# Antibody substitutions against a coelacanth pyrin domain protein

The target was pyrin domain-containing protein 1-like, from Latimeria chalumnae.

Target sequence: MDKPIKHILYNILSELTGSEPKTFKWMLQDLKVKDGYRNILKGELEEADKCDLTDLLISYYPGGYAAEVMKNVLDVINKKDLAAKLNEEVQRGVNTSSTAT

Starting Fv, with heavy chain (HC) and light chain (LC) each numbered sequentially: VH: EVQLQQSGPELVKPGASVKMSCKASGYNFTDFGMHWNKQSHGKSLEWIGYIDPLYGDTGYNHKFKGKATLTVDKSSSTAYMDVRTLTSEDSAVYYCGRTLLRAIKYWGQGTTLTVSS VL: DVLMTQTPLSLPVSLGDQASISCRSSQTVLDSLGINRLEWYLQKPGQSPKLLIYKASNRFSGVPDRFSGSGSGTDFTLKISRVEAEDLGVYYCFQSLHSPYTFGGGTKLEIK

Co-folded model of the target and the binder:
Amino acid sequence: MDKPIKHILYNILSELTGSEPKTFKWMLQDLKVKDGYRNILKGELEEADKCDLTDLLISYYPGGYAAEVMKNVLDVINKKDLAAKLNEEVQRGVNTSSTAT
Amino acid sequence: EVQLQQSGPELVKPGASVKMSCKASGYNFTDFGMHWNKQSHGKSLEWIGYIDPLYGDTGYNHKFKGKATLTVDKSSSTAYMDVRTLTSEDSAVYYCGRTLLRAIKYWGQGTTLTVSS
Amino acid sequence: DVLMTQTPLSLPVSLGDQASISCRSSQTVLDSLGINRLEWYLQKPGQSPKLLIYKASNRFSGVPDRFSGSGSGTDFTLKISRVEAEDLGVYYCFQSLHSPYTFGGGTKLEIK
Repeated sequence: MDKPIKHILYNILSELTGSEPKTFKWMLQDLKVKDGYRNILKGELEEADKCDLTDLLISYYPGGYAAEVMKNVLDVINKKDLAAKLNEEVQRGVNTSSTAT
Repeated sequence: EVQLQQSGPELVKPGASVKMSCKASGYNFTDFGMHWNKQSHGKSLEWIGYIDPLYGDTGYNHKFKGKATLTVDKSSSTAYMDVRTLTSEDSAVYYCGRTLLRAIKYWGQGTTLTVSS
Repeated sequence: DVLMTQTPLSLPVSLGDQASISCRSSQTVLDSLGINRLEWYLQKPGQSPKLLIYKASNRFSGVPDRFSGSGSGTDFTLKISRVEAEDLGVYYCFQSLHSPYTFGGGTKLEIK
């Protein structure tokens, strides 16, 4: 069984090191999002650990949109390896659920 | 330095409405959500709802839908709660509170509402 | 709605005693990432509530280390290792996982 989307996002965030978590949050707070969605409140992001950040992403960007948001931020902060890993993990979940036995 | 200053006590008659305020200072008002809670005399606290001060979005406890309305004025850094169709069951102390990731870190001093005929 | 049951309702103590307060929820407050969305507040006489503990066991900034939170899922405990006069008041647990968010009924910590 593939991991729930929450766990995929959490694991990707856990691979950010040094100042990268702060940079991720900084880029996320002003990211242009799709119409009908809103940016996460800046104060919430500043205080968020990676569990909180995962919860905020899912709450603000339900469905598959949270993963797209995370991918966009990862690309901007030059973590393209993590962006690719995220995309692979999400595609594995989609393909497996359609053919589950 | 973070302060939530609530409006003064209210004594009102049944059937009326009241609008109470919560003025924030010491932080950027639109950076954090605002929650409202009710404490009836001799009873525990009840969560009323929250408001996102940047966009004005609200979420309500189903028990207070249609009873309470949450709004903000960004220019004055003030949150408001309007409580309508008052009865004696609405007599309580009402608190505003600024969140810290679902927890309520800072509480106003409370507004006492007394509904009396 | 999630019912939060606190015991005892009143806890008489002498200064310097250890105190233990229980909170039980009718549904788990452990989220899918393993975080307990459970807070503890203290309301001193004539004051508004103040945050003590978040995520079941994390002390909020400025809260003395004599306060500790523990438990998971549906059963939680707040302990005060050595009660001081400033600790007197009513303690509330609060769950922030399931809307509507709900408080426990309170536990009054008071002098014998």

Every structure and effect described here was predicted, and none was measured.

## The heavy-chain loops and the target's acidic helix

The first candidate, HC Asp31Asn + HC Leu54Met, was seemingly no different as a binder when modelled with the target. In CDR-H1, Asn31 kept the backbone hydrogen bond to target Gly43, which needs no particular side chain, and added packing against target Lys42. In CDR-H2, Met54 only grazed target Leu41, where leucine had packed. Neither substitution was kept.

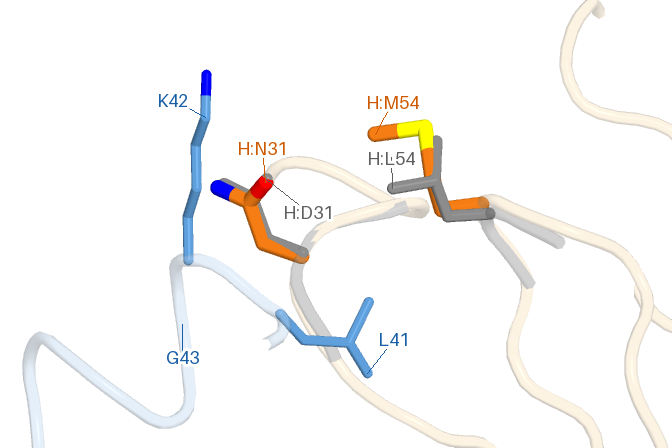
HC Asp31Asn + HC Leu54Met beside target Leu41, Lys42 and Gly43, with old side chains gray, new ones orange and target residues blue. Each close-up shows one of several predicted models, with close polar atoms joined by dashes; some don't hold up in repeat predictions, and the text doesn't count them.

HC Arg102Lys, in CDR-H3, was predicted to leave binding about as tight. The salt bridge to target Asp55 vanished and HC Leu101 left target Glu47, but HC Arg98 and Lys105 formed salt bridges with that glutamate and HC Phe32 packed against it. These gains may have offset the losses. Arginine stayed.

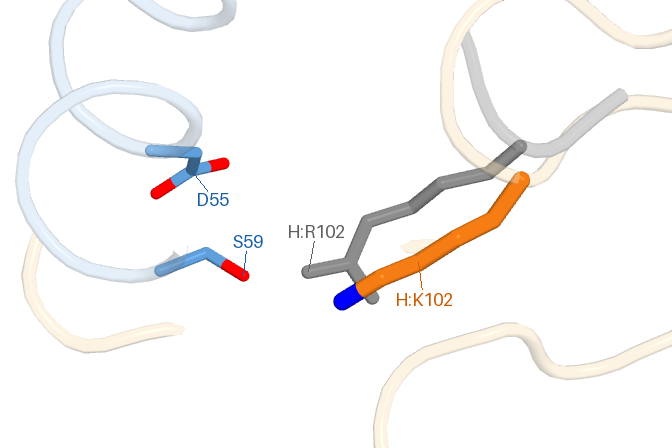
HC Arg102Lys with target Asp55 and Ser59.

After LC Arg37Tyr, predicted binding improved greatly. This CDR-L1 position gave up a salt bridge to target Asp52, and the tyrosine only brushed target Asp55. The gains came elsewhere in the loop: LC Asp31 paired with target Lys6, and LC Leu33 extended its packing to target His7 and Tyr10. Replacing the arginine may have let the loop settle against the target's first helix. This became the best design so far.

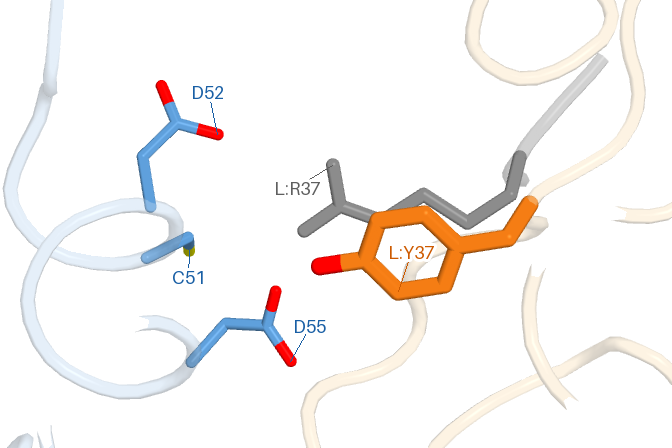
LC Arg37Tyr with target Cys51, Asp52 and Asp55.

## CDR-L1 and the surrounding loops

With HC Asp52Asn + LC Leu33Asn, the modelled interface was much worse than that of the best design so far. HC Asn52 still packed against target Leu41. LC Asn33, however, abandoned the leucine's seat among target Lys6, His7, Tyr10 and Thr54 for target Ile58. The hydrogen bond from LC Ser32 to target His7 and the HC Arg102 salt bridge also disappeared. Losing nonpolar packing was a plausible cause, though the pair did not isolate it. Both were dropped.

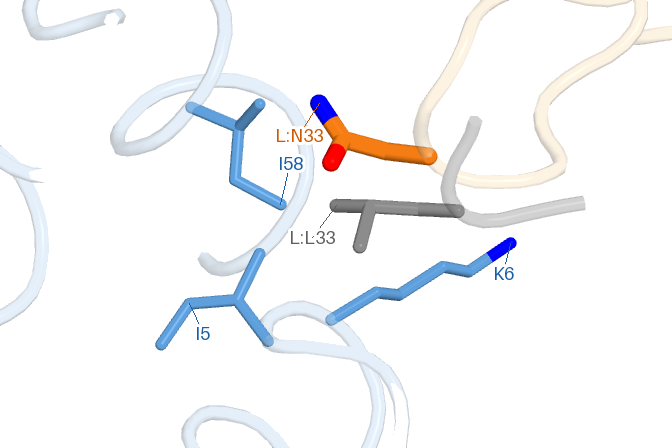
LC Leu33Asn with target Ile5, Lys6 and Ile58, the old binder laid onto the new pose.

Against the best design so far, HC Arg102Lys + LC Asp31Asn + LC Tyr37Asp + LC Lys55Leu came out far worse in prediction. The original HC Arg102, LC Asp31 and LC Lys55 had formed salt bridges with target Asp55, Lys6 and Asp52, respectively, and the new LC Asp37 put negative charge near an acidic surface. Charge matching probably suffered, but no reliable pose emerged to confirm this, and the candidate was discarded.

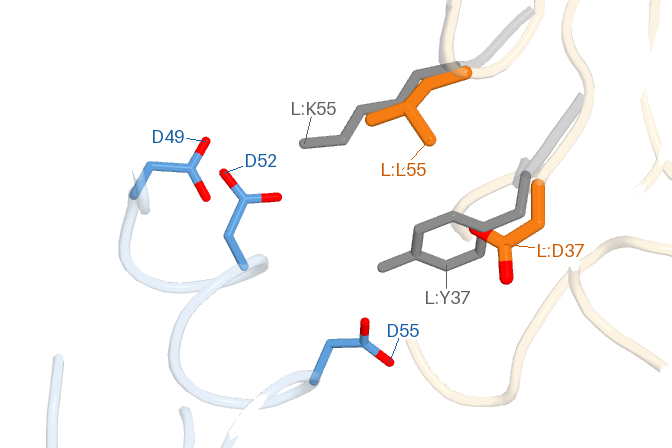
LC Lys55Leu + LC Tyr37Asp with target Asp49, Asp52 and Asp55, the variant laid onto the earlier design's pose.

There was reason to expect much weaker binding from HC Thr99Val + HC Leu100Ile + LC Asp31Ser + LC Ser32Val. HC Val99 grazed target Glu44 as threonine had, while HC Ile100 kept target Glu47 but lost Glu44. LC Ser31 could not replace the salt bridge to target Lys6, and LC Val32 lost the serine's packing on target Pro4 and backbone hydrogen bond to His7. The HC Arg102 salt bridge broke too. No single substitution could be blamed, and none was kept.

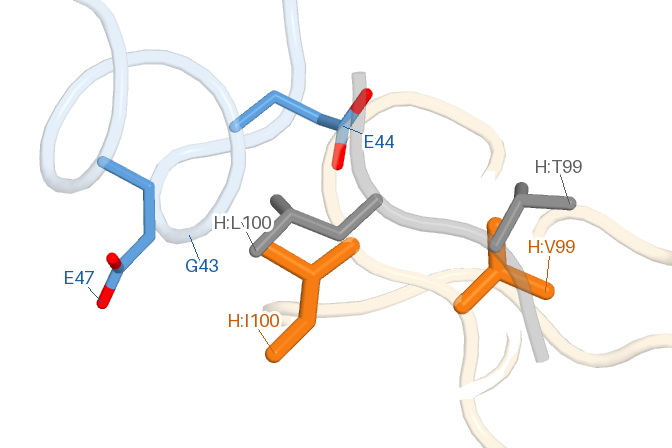
HC Leu100Ile + HC Thr99Val with target Gly43, Glu44 and Glu47.

The HC Asp52Asn + LC Ser32Asp candidate was seemingly a stronger binder in the model. HC Asn52 packed against target Leu41 as before. LC Asp32 kept the backbone hydrogen bond to target His7 and shifted its packing from target Pro4 to Lys6. An acid may suit that basic neighbourhood, although no new salt bridge appeared and the credit could not be divided. Both were carried forward.

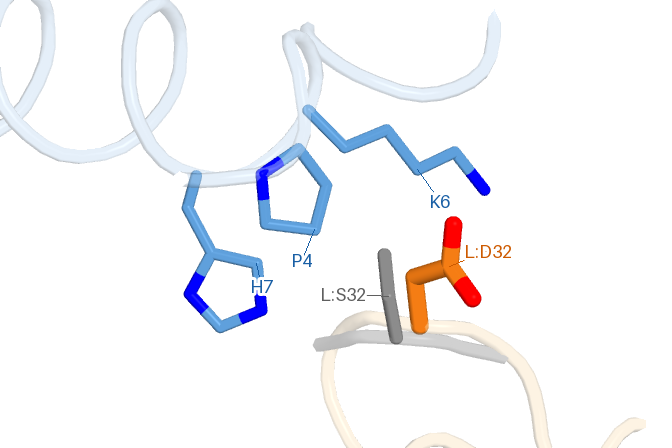
LC Ser32Asp with target Pro4, Lys6 and His7.

HC Leu54Tyr + HC Asp57Tyr + HC Leu100Met + LC Asp32Asn was predicted to leave the antibody binding far less tightly. The replaced residues had contacted target Leu41, Arg38, Glu47 and Lys6/His7, respectively. Tyrosine could not reproduce the HC Asp57 salt bridge to target Arg38, but without a trustworthy pose the cause remained open. The set was rejected.

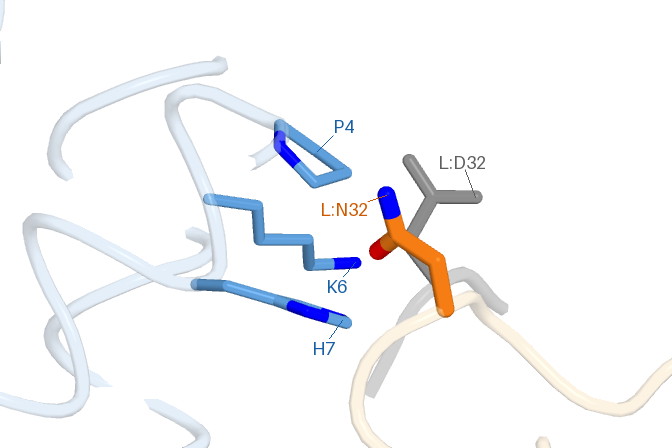
LC Asp32Asn with target Pro4, Lys6 and His7.

## Around target Asp52, Asp55 and Leu41

Following HC Leu54Phe + LC Lys55Met, computed binding fell sharply. HC Phe54 still packed against target Leu41, but in CDR-L2 the neutral Met55 merely skimmed target Asp52, lysine's former salt-bridge partner. HC Arg102 lost target Asp55, and HC Leu101 lost target Glu44 and Ala48, while new salt bridges formed to target Glu47. The lysine may have helped position the antibody on this acidic surface. Neither substitution was kept.

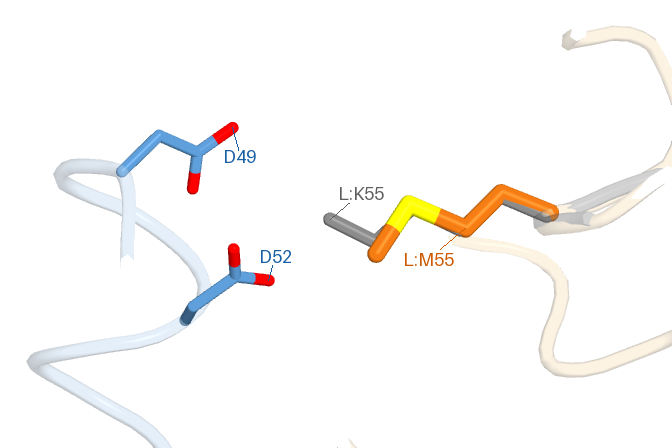
LC Lys55Met with target Asp49 and Asp52.

HC Arg102Lys, tried on the updated background, gave a modelled interface far worse than that of the best design so far. Lysine again lost target Asp55. HC Phe32 and Arg98 again engaged target Glu47, but HC Lys105 did not join them. The earlier tolerance may have depended on that extra compensation, though the contacts did not settle the question. Arginine was retained.

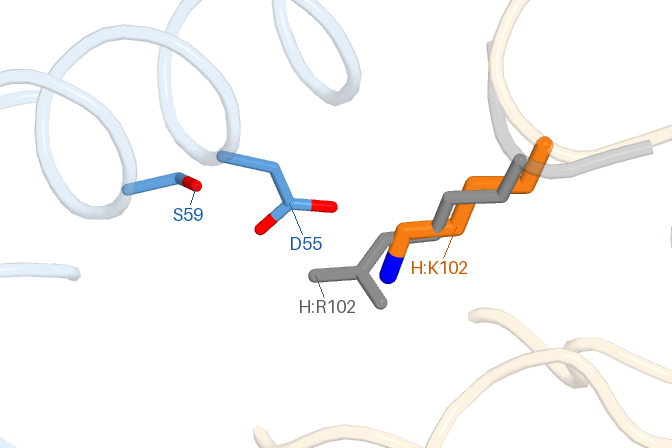
HC Arg102Lys on the updated background, with target Asp55 and Ser59.

Compared with the best design so far, HC Gly33Leu + HC Leu54Lys + LC Leu30Gln + LC Ala56Gly was predicted to bind better. HC Leu33 packed against target Leu41, which glycine had hardly reached, and HC Lys54 preserved its position's contact with that residue. Neither LC position touched the target steadily, before or after. HC Asp57 added packing on target Arg38, and HC Arg102 gained a hydrogen bond to target Ser59. Fuller coverage of target Leu41 was a plausible but unisolated explanation. All four were carried forward.

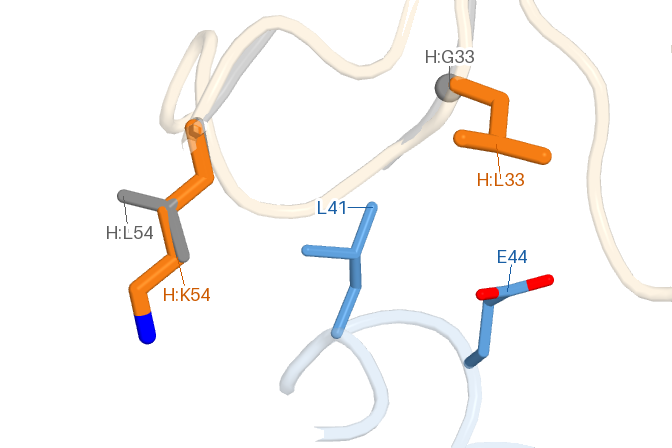
HC Gly33Leu + HC Leu54Lys with target Leu41 and Glu44.

## Individual positions across the binding loops

LC Asp32Arg was expected to make binding weaker. Arginine kept the packing on target Pro4 and the backbone hydrogen bond to His7, so the contacts did not explain the decline. Positive charge near target Lys6 may have been unfavorable. Aspartate stayed.

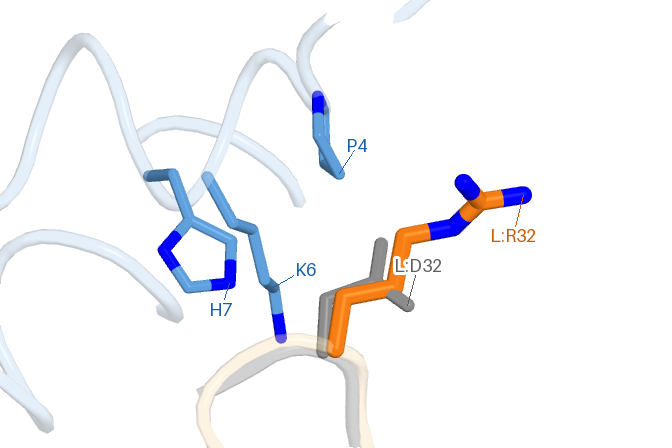
LC Asp32Arg with target Pro4, Lys6 and His7.

The modelled HC Leu101Phe candidate appeared no different as a binder. Like leucine, phenylalanine packed against target Glu44, Glu47, Ala48 and Asp52, though it lost Leu56. The site seemed to accept either hydrophobic shape, and leucine was kept.

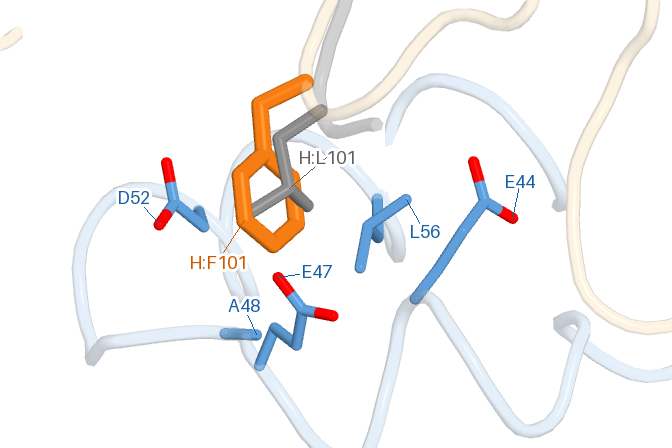
HC Leu101Phe with target Glu44, Glu47, Ala48, Asp52 and Leu56.

LC Leu33Asp left the antibody with a much looser predicted hold on the target. The leucine had nestled among target Lys6, His7, Tyr10, Cys51 and Thr54, whereas aspartate lay against target Ile58. The pose shifted, and HC Leu101 lost target Glu44 and Glu47. Since asparagine had moved the same way, this site probably needed a nonpolar side chain. The substitution was rejected.

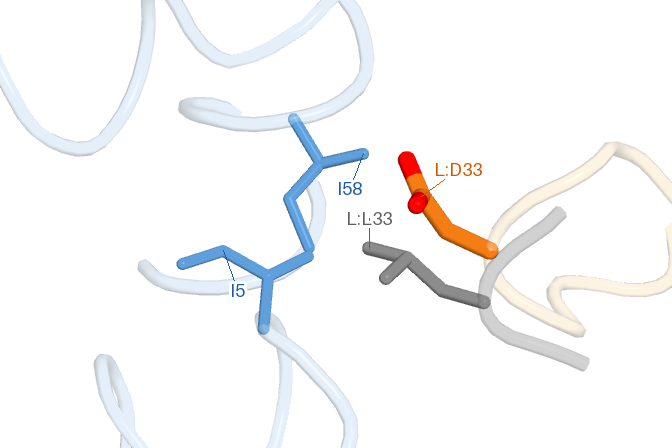
LC Leu33Asp with target Ile5 and Ile58, the old binder laid onto the new pose.

After HC Leu100Ile, predicted binding was essentially unchanged. Both isomers packed against target Glu47, suggesting that branching mattered little and that this swap had not driven the earlier loss in combination. Leucine remained.

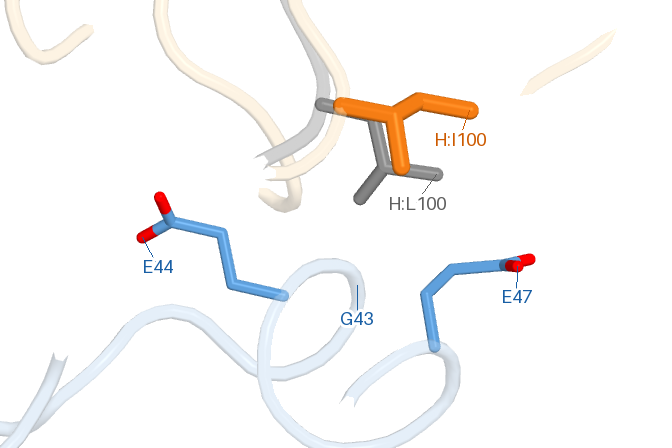
HC Leu100Ile with target Gly43, Glu44 and Glu47.

With HC Pro53Thr, the modelled interface was about equal to that of the best design so far. Neither residue made steady contact with the target, and CDR-H2 apparently tolerated losing proline's rigidity. The substitution was not adopted.

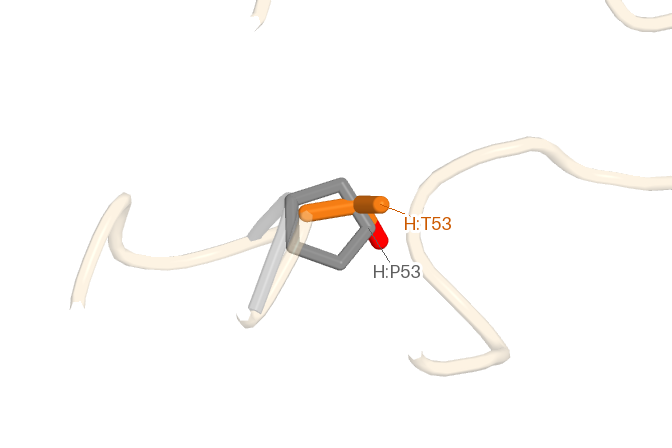
HC Pro53Thr, with no target residue close enough to be drawn.

Relative to the best design so far, LC Ile35Gly was computed to bind far worse. Removing this CDR-L1 side chain erased its packing against target Cys51, and glycine may also have loosened the loop. HC Leu101 lost target Glu47 and HC Arg102 lost target Ser59, with a new hydrogen bond from LC Tyr37 to target Asp55 apparently insufficient to compensate. Isoleucine stayed.

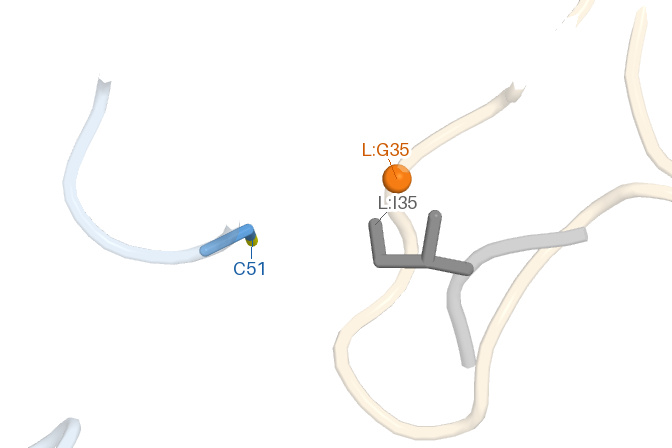
LC Ile35Gly with target Cys51.

## The assembled interface

The best design overall carried HC Gly33Leu + HC Asp52Asn + HC Leu54Lys + LC Leu30Gln + LC Ser32Asp + LC Arg37Tyr + LC Ala56Gly. It had a confidently modelled interface and was predicted to bind far better than the starting antibody.

Final sequence: VH: EVQLQQSGPELVKPGASVKMSCKASGYNFTDFLMHWNKQSHGKSLEWIGYINPKYGDTGYNHKFKGKATLTVDKSSSTAYMDVRTLTSEDSAVYYCGRTLLRAIKYWGQGTTLTVSS VL: DVLMTQTPLSLPVSLGDQASISCRSSQTVQDDLGINYLEWYLQKPGQSPKLLIYKGSNRFSGVPDRFSGSGSGTDFTLKISRVEAEDLGVYYCFQSLHSPYTFGGGTKLEIK

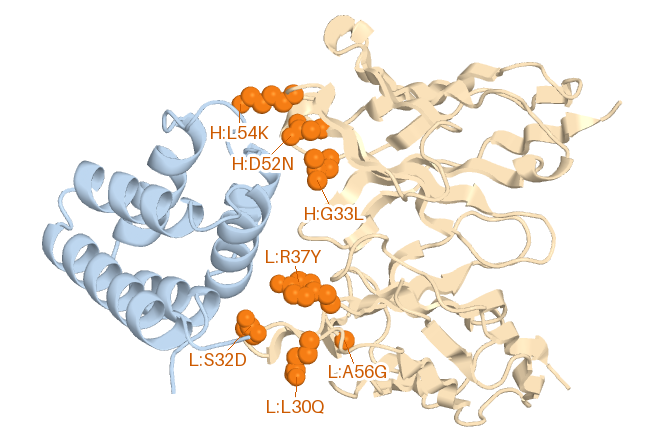
The final complex, with the target pale blue, the binder pale orange and side chains that differ from the start as orange spheres.

The predictions favored a hydrophobic CDR-L1, with LC Leu33 seated between the target's helices and LC Ile35 against target Cys51. Nearby, they preferred tyrosine to arginine at LC 37, and aspartate to arginine at LC 32. In CDR-H3, leucine or phenylalanine suited HC 101, and leucine or isoleucine suited HC 100. HC Leu33, Asn52 and Lys54 covered target Leu41, though their separate contributions were unresolved.

The favored design also matched charges locally: HC Arg102 with target Asp55, LC Lys55 with target Asp52, LC Asp31 with target Lys6, and HC Asp57 with target Arg38. The predictions argued against a small polar residue at LC 33, glycine at LC 35, lysine at HC 102 in the improved background, and combinations that stripped away these charge pairs.